# Mutating a minibinder against an azoreductase

The target was the FMN-dependent NADH-azoreductase of Streptomyces niveus.

Target sequence: MSSAYATLGRRVERRGTVPPAEVAALAENDAERREWALTLPLIKELLAADTVLIGVPMYNFSIPAALKAWIDRLTFPGAYVDPDTGSSLLRDTRVVVVTARGGGYGPGTPREAYDFQTPYLRTYFDELGVAEKNLCCTHAEMTRSGDVPALAGFQEMAVHSLAAARTAMTDLATSAHRR

Starting binder sequence: MVIYVSARYRFSERDGDVSLDITVRLFVDPDDPEADRILRDLARRALRVAREAVREENRRRRRRR

This is the structural model for those sequences.
Amino acid sequence: MSSAYATLGRRVERRGTVPPAEVAALAENDAERREWALTLPLIKELLAADTVLIGVPMYNFSIPAALKAWIDRLTFPGAYVDPDTGSSLLRDTRVVVVTARGGGYGPGTPREAYDFQTPYLRTYFDELGVAEKNLCCTHAEMTRSGDVPALAGFQEMAVHSLAAARTAMTDLATSAHRR
Amino acid sequence: MVIYVSARYRFSERDGDVSLDITVRLFVDPDDPEADRILRDLARRALRVAREAVREENRRRRRRR
């Protein structure tokens, strides 16, 4: 993230809760206008969605750099707060994360404690204002080239991950939540 | 290098009361085609579930009219 992004963000934050549509008027130079032009569409995409489905591999025990870059761009002061009520604009938004990862991270495996991706994403979306009941992180364990023989549970784990995603989508579609 | 693709899906029916907007963002690695295949397959399956759930809820509401 550039210094212009951070400077614009601090200016916006000093003004209190500024709706994203009004932020462009607070940009004071071309660098800030450019940073905002890159940021606003991503914020709008998130605010417009009933559900955000994120598919991501796990590399090096955590999220890939491209996902972190998206997160950093989205994380703009006041973007997800209703200026009239102070409530989260994402309180009814569902986020479903589907992770593809190498085997050995599931419950009861030697590497269970090494999944830093799931707790990071749960913390991030909670802080962004997504209600805990609306966040689902599911995993598909996978074998590269089929040369990992400890896959007795792989098919079951993949079915479980898909079932969790299916349940989240079904709950959203049958709920009376207003949007 | 991991890149992303993004797509937005709206599931609705012309005379149905329920619709659903889903934004899909897949982080894919051209050098890891197995992860890419699995993630695309899971996303596709989740979208099919969403579409059917919208259709079923609209059918349910029509029966109550």
């Amino acid at each position: 993230m550039s210094s212009a992004y951070a400077t614009l963000g601090r200016r916006v934050e000093r003004r209190g809760t500024v709706p994203p549509a009004e932020v462009a008027a607070l940009a004071e130079n071309d660098a800030e206008r450019r940073e905002w032009a890159l940021t606003l569409p991503l914020i709008k995409e998130l605010l417009a969605a009933d559900t955000v489905l994120i598919g991501v591999p796990m590399y090096n025990f955590s999220i890939p750099a491209a996902l972190k870059a998206w997160i950093d761009r989205l994380t703009f002061p006041g973007a997800y707060v209703d200026p009239d009520t102070g409530s989260s604009l994402l309180r009814d938004t569902r986020v479903v994360v589907v992770t593809a990862r190498g085997g050995g991270y599931g419950p009861g495996t030697p590497r269970e404690a090494y999944d830093f991706q799931t707790p990071y994403l749960r913390t991030y979306f909670d802080e962004l204002g997504v209600a805990e009941k609306n966040l689902c992180c599911t995993h598909a364990e996978m074998t590269r080239s089929g040369d990992v023989p400890a896959l007795a549970g792989f098919q079951e784990m993949a079915v479980h991950s898909l079932a969790a995603a299916r349940t989240a989508m079904t709950d959203l579609a049958t709920s009376a939540h207003r949007r | 290098m991991v890149i992303y693709v993004s797509a937005r899906y709206r599931f609705s029916e012309r005379d149905g009361d329920v619709s659903l907007d889903i934004t899909v963002r897949l982080f894919v690695d051209p050098d890891d085609p197995e992860a890419d295949r699995i993630l695309r397959d899971l996303a596709r399956r989740a979208l099919r579930v969403a579409r059917e759930a919208v259709r079923e809820e609209n059918r349910r509401r029509r029966r109550r009219r």

All structures and binding effects here were computed, not measured, and may be mistaken.

1. The first mutant combined Phe27Arg + Ala50Glu. In the binder, loop residue Phe27 lay against target Ile54, Val56, Ala66, Leu67 and Trp70, while helical Ala50 had no stable contact. Predicted affinity fell sharply. No reliable bound arrangement emerged, plausibly because a charge had entered a hydrophobic site, although the two mutations were not separated.

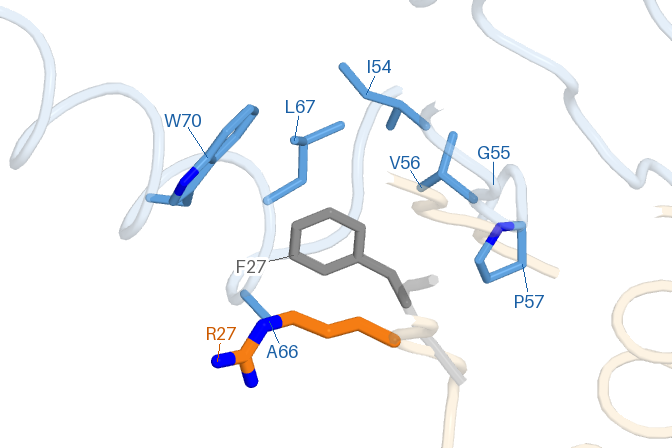
Phe27Arg overlaid on the parent pose near target Ile54, Leu67 and Trp70, with the old side chain gray, the new one orange and target residues blue. These views use one predicted model apiece and draw its polar contacts as dashes; some don't hold up in repeat predictions, and the text doesn't count them.

2. Leu26Asp changed a residue in the binder's second strand that rested on target Gly55. The mutant ranked far worse than the parent sequence and could not be placed with confidence. Burying a carboxylate where binder and target strands paired was probably costly.

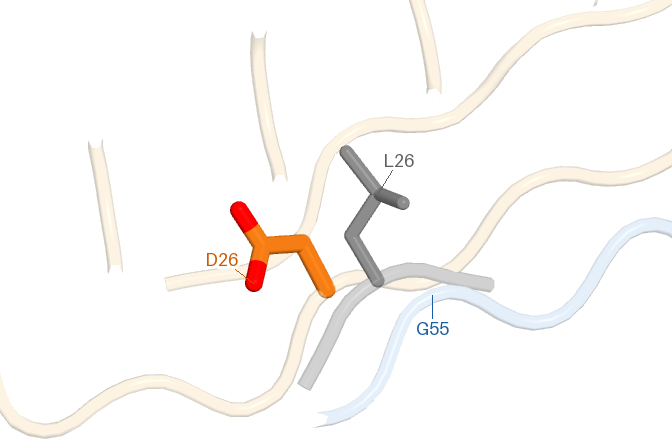
Leu26Asp overlaid on the parent pose beside target Gly55.

3. Val18Ile + Asp29Ser altered two binder loop residues: Val18 had no consistent partner, and Asp29 hydrogen-bonded to target Tyr59. Predicted affinity was about the same. Ile18 reached target Ala165, and Ser29 bonded to Tyr59 through the backbone, suggesting that the carboxylate was dispensable. Neither mutation was kept.

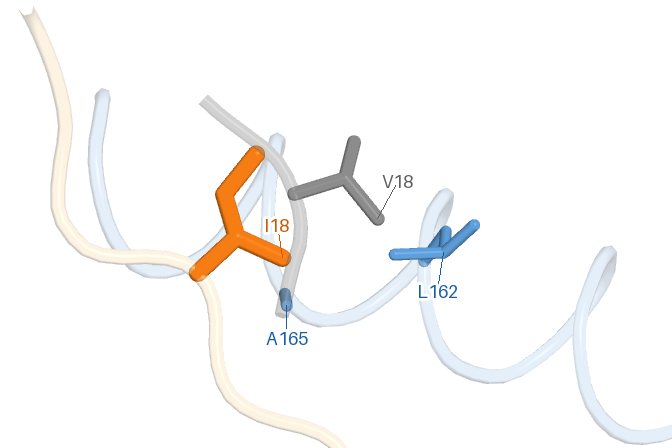
Val18Ile in the mutant's pose, near target Leu162 and Ala165.

4. In the binder's helix, Leu42Ile replaced a side chain touching target Val98. The ranking hardly moved, and leucine stayed. Ile42 retained Val98 and added target Val148, so a similar hydrophobic side chain seemed to serve equally well.

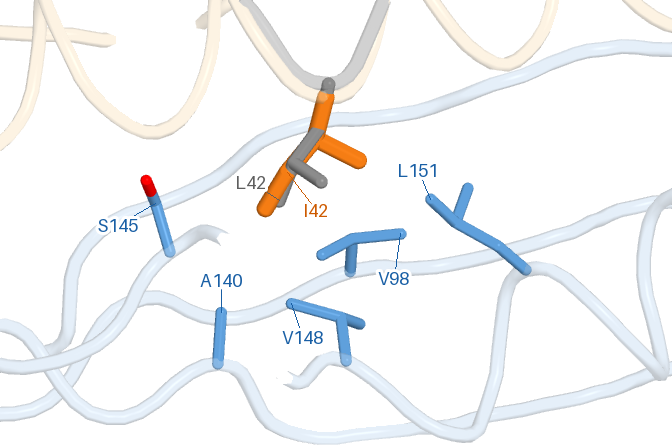
Leu42Ile in the mutant's pose, near target Val98 and Val148.

5. Phe27Leu exchanged the binder ring seated among target Ile54, Val56, Ala66, Leu67 and Trp70 for a smaller side chain. It was predicted to impair binding severely. No dependable complex was obtained, which suggested that hydrophobicity alone was insufficient and that the site needed the ring's size or flat shape.

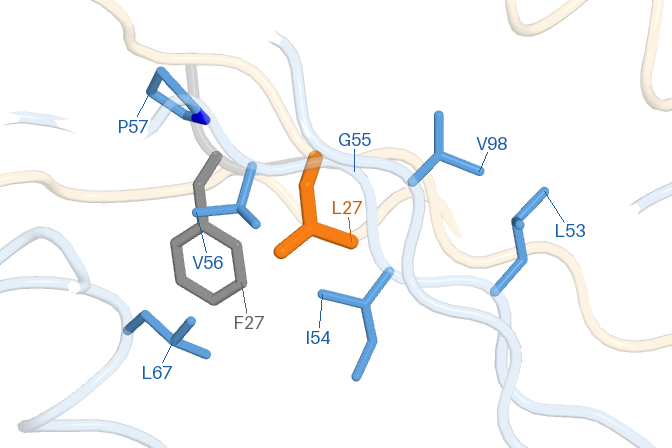
Phe27Leu overlaid on the parent pose near target Ile54, Val56 and Leu67.

6. Val18Lys + Asp32Phe changed the binder's unengaged Val18 and a loop aspartate that hydrogen-bonded to target Tyr59. Predicted affinity held roughly steady, and the pair was dropped. In a shifted pose, Lys18 found no partner and Phe32 leaned on Tyr59, perhaps replacing the lost bond with comparable packing.

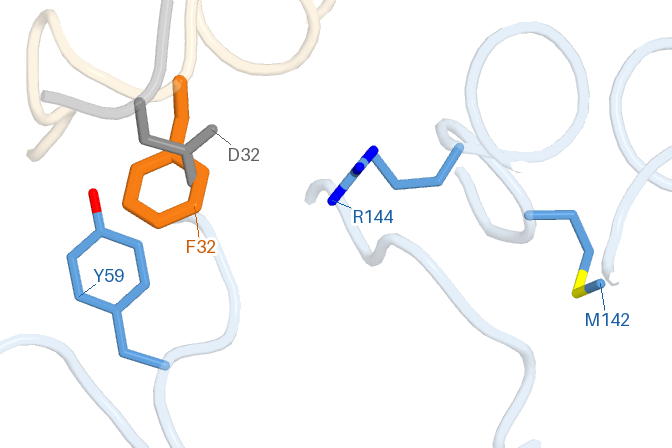
Asp32Phe near target Tyr59, Met142 and Arg144.

7. Val24Leu enlarged a binder strand residue lying against target Leu53. The mutant ranked about level with the parent sequence and was not adopted. The binder took a different pose, but Leu24 still met Leu53, which apparently accepted either aliphatic side chain.

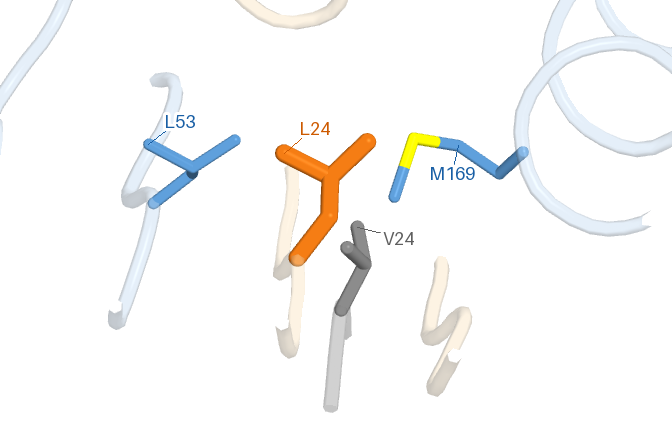
Val24Leu in the mutant's pose, near target Leu53 and Met169.

8. Both mutations in Asp21Glu + Leu26Tyr lay in the binder's second strand. Asp21 made backbone hydrogen bonds with target Asp50 and Thr51, its charge close to that of Asp50, while Leu26 touched target Gly55. Predicted affinity was lower. The pose shifted, although the backbone bonds and Gly55 contact survived. Tyrosine's bulk may have been awkward, but neither mutation could be singled out.

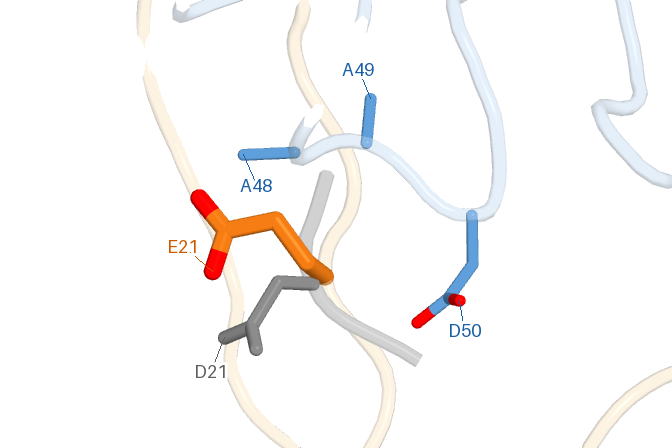
Asp21Glu in the mutant's pose, near target Ala48, Ala49 and Asp50.

9. Asp21Arg + Arg45Gln reversed the binder charge beside target Asp50 and replaced a helix arginine with no lasting contact. Predicted affinity rose, and this mutant became the parent sequence. Arg21 kept the strand pairing and hydrogen-bonded to the backbone of target Ala48, while Gln45 remained unengaged. A positive charge near Asp50 was a plausible benefit, though neither mutation was tested alone.

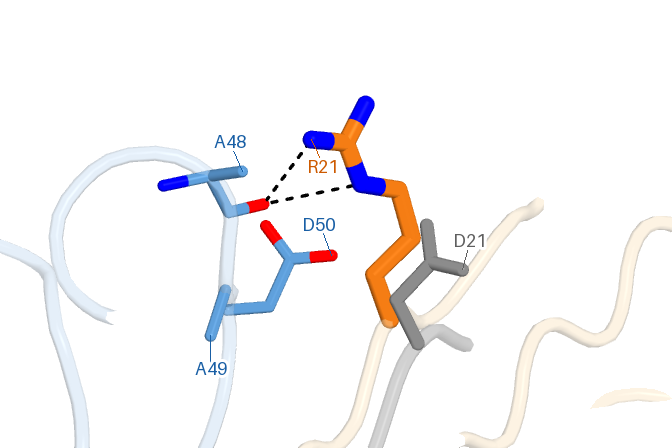
Asp21Arg near target Ala48, Ala49 and Asp50.

10. Ala46Tyr put a large ring on the binder's helix where alanine had made no regular target contact. It was predicted to improve binding and was carried forward. With a shift in pose, Tyr46 met target Thr51, Leu53, Val96, Met169, Leu172 and Ala173. It probably filled a largely hydrophobic space between the target's sheet and helix that alanine could not reach.

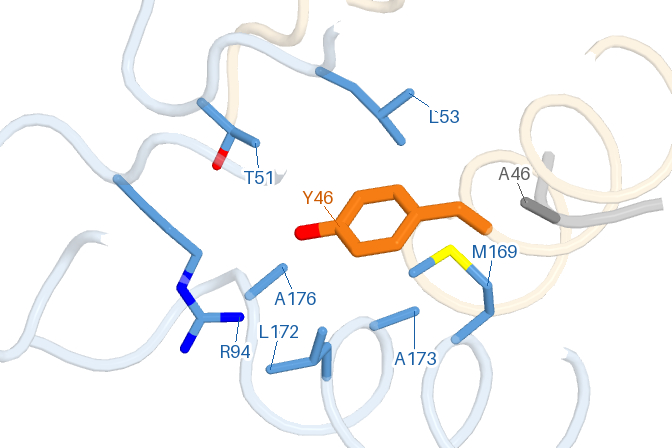
Ala46Tyr near target Thr51, Leu53, Met169, Leu172 and Ala173.

11. Thr23Ile + Leu26Asn returned to the binder's second strand, where Thr23 hydrogen-bonded to target Glu45 and touched Val52, and Leu26 met target Gly55. Predicted affinity was essentially unchanged, so the parent sequence stood. Ile23 lay against target Glu45, Ala49 and Val52, while Asn26 bonded to the Gly55 backbone. These gains may have offset the lost threonine bond.

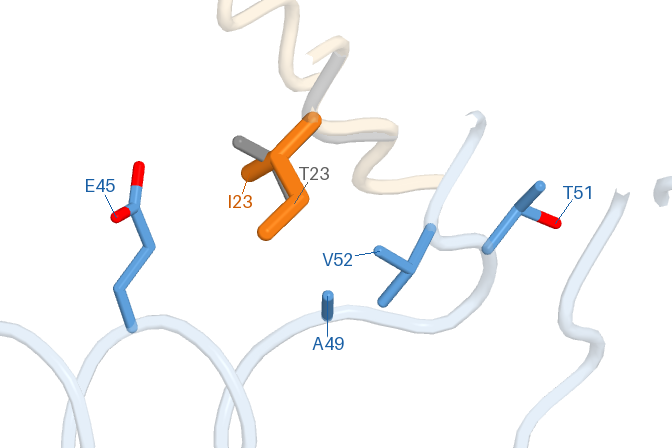
Thr23Ile near target Glu45, Ala49, Thr51 and Val52.

12. Next came Arg25Tyr + Leu42Met. Binder strand residue Arg25 formed a salt bridge with target Glu45 and touched Trp70; binder Leu42 by now contacted target Val98, Leu162, Ala165, Arg166 and Met169. The mutant ranked about the same and was set aside. Tyr25 hydrogen-bonded to Glu45 and retained Trp70, and Met42 kept most of leucine's neighbors, so both seemed adequate substitutes.

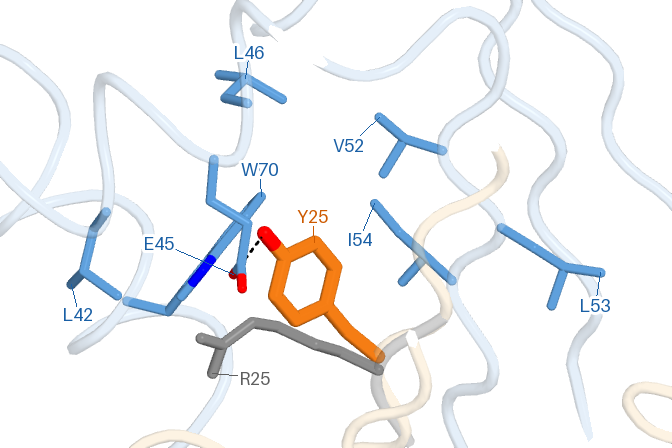
Arg25Tyr near target Glu45, Val52 and Trp70.

13. Ala35Phe + Tyr46Phe altered the binder's helix, where Ala35 only grazed target Pro57 and Ala100, and Tyr46 sat between the target's sheet and helix. Predicted affinity fell. In a different pose, Phe35 had no stable partner and Phe46 retained only target Leu53 and Leu172. Crowding at position 35, loss of the hydroxyl at 46, or both could have been responsible.

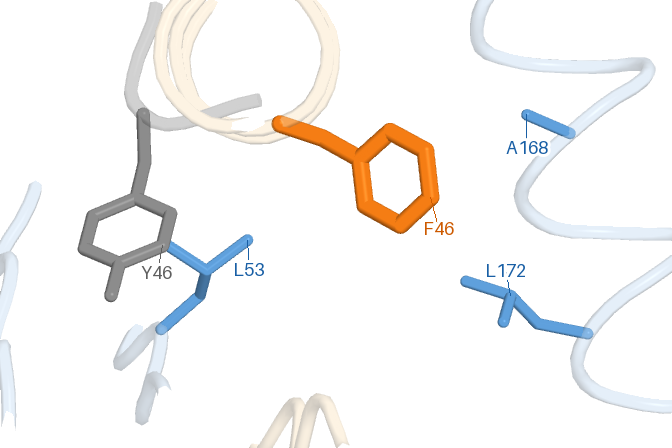
Tyr46Phe in the mutant's pose, near target Leu53, Ala168 and Leu172.

14. Leu39Tyr enlarged a binder helix residue nestled against target Gly55, Val56, Val98, Thr99 and Ala100. The mutant ranked worse. Tyr39 gained target Pro57 and a hydrogen bond to the Val56 backbone but lost Val98, and binder Ile3 left target Ala69, Trp70 and Arg73. The ring may have been too large to fit without disturbing other packing.

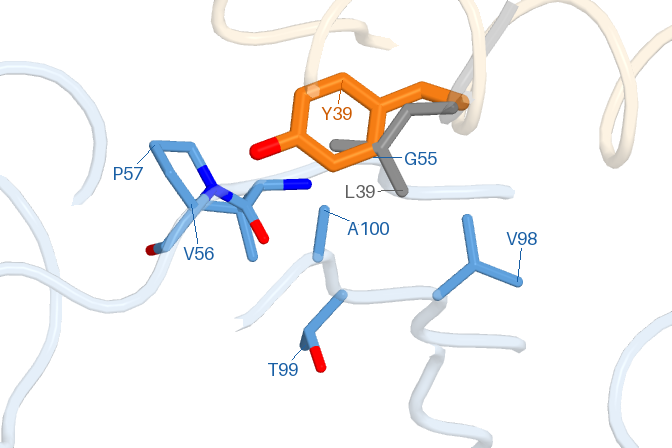
Leu39Tyr near target Val56, Pro57, Val98 and Ala100.

15. Arg25Val shortened the binder side chain that paired with target Glu45 and rested on Trp70. Predicted affinity was higher, and the mutation joined the parent sequence. Val25 kept the backbone bonds to target Leu53 and Gly55 and touched Ile54, while binder Arg10 formed a salt bridge with Glu45. Valine's preference for strands may have steadied the pairing, with another arginine supplying the charge.

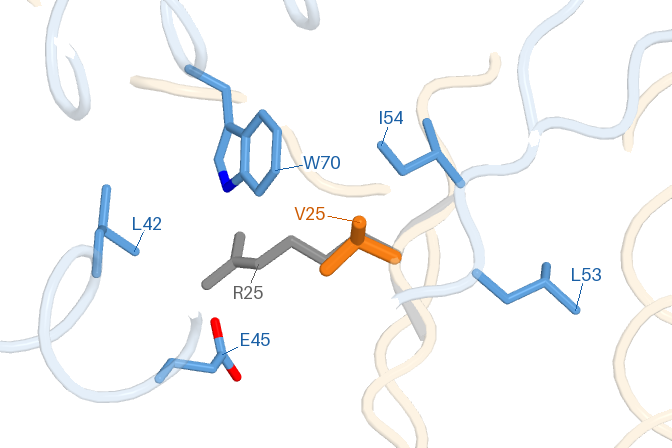
Arg25Val near target Glu45, Leu53, Ile54 and Trp70.

16. Ser6Arg changed a residue in the binder's first strand that had no persistent target contact in the parent sequence. It was predicted to impair binding. Arg6 also found no partner; elsewhere, binder Arg8 reached target Glu45, and binder Ile3 lost target Trp70 and Arg73. The contacts at position 6 did not explain the decline.

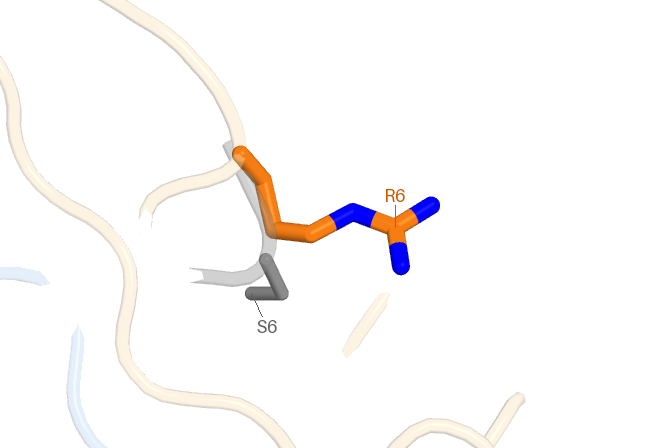
Ser6Arg, with no target residue near enough to be drawn.

The best design was mutant 15, carrying Asp21Arg + Arg25Val + Arg45Gln + Ala46Tyr. It ranked far better than the starting binder, and its interface was predicted with confidence.

Final binder sequence: MVIYVSARYRFSERDGDVSLRITVVLFVDPDDPEADRILRDLARQYLRVAREAVREENRRRRRRR

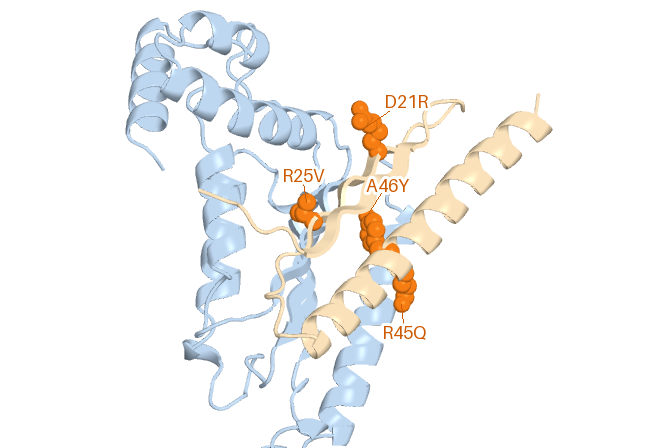
The final complex, with the target pale blue, the binder pale orange and side chains that differ from the start as orange spheres.

The predictions favored a binder whose residues 21 to 27 paired, backbone to backbone, with the target from Asp50 to Gly55. Along that stretch they preferred phenylalanine at 27, valine at 25 and possibly arginine at 21, which arrived together with Gln45. On either side, binder Arg8 and Arg10 formed salt bridges with target Glu45, and the more tolerant loop positions 29 and 32 met target Tyr59.

On the binder's helix, the predictions favored leucine at 39, tyrosine at 46 and a medium-sized hydrophobic residue at 42, all facing the target's sheet or its neighboring helix. Polar contacts bordered this patch in the final model, with binder Asp41 engaging target Arg166 and binder Gln45 bonding to target Arg166 and Thr170.

The clearest things to avoid were losing the ring at binder position 27 and placing aspartate at 26. Tyrosine at 39 and arginine at 6 also lowered predicted affinity, as did the pairs Asp21Glu + Leu26Tyr and Ala35Phe + Tyr46Phe.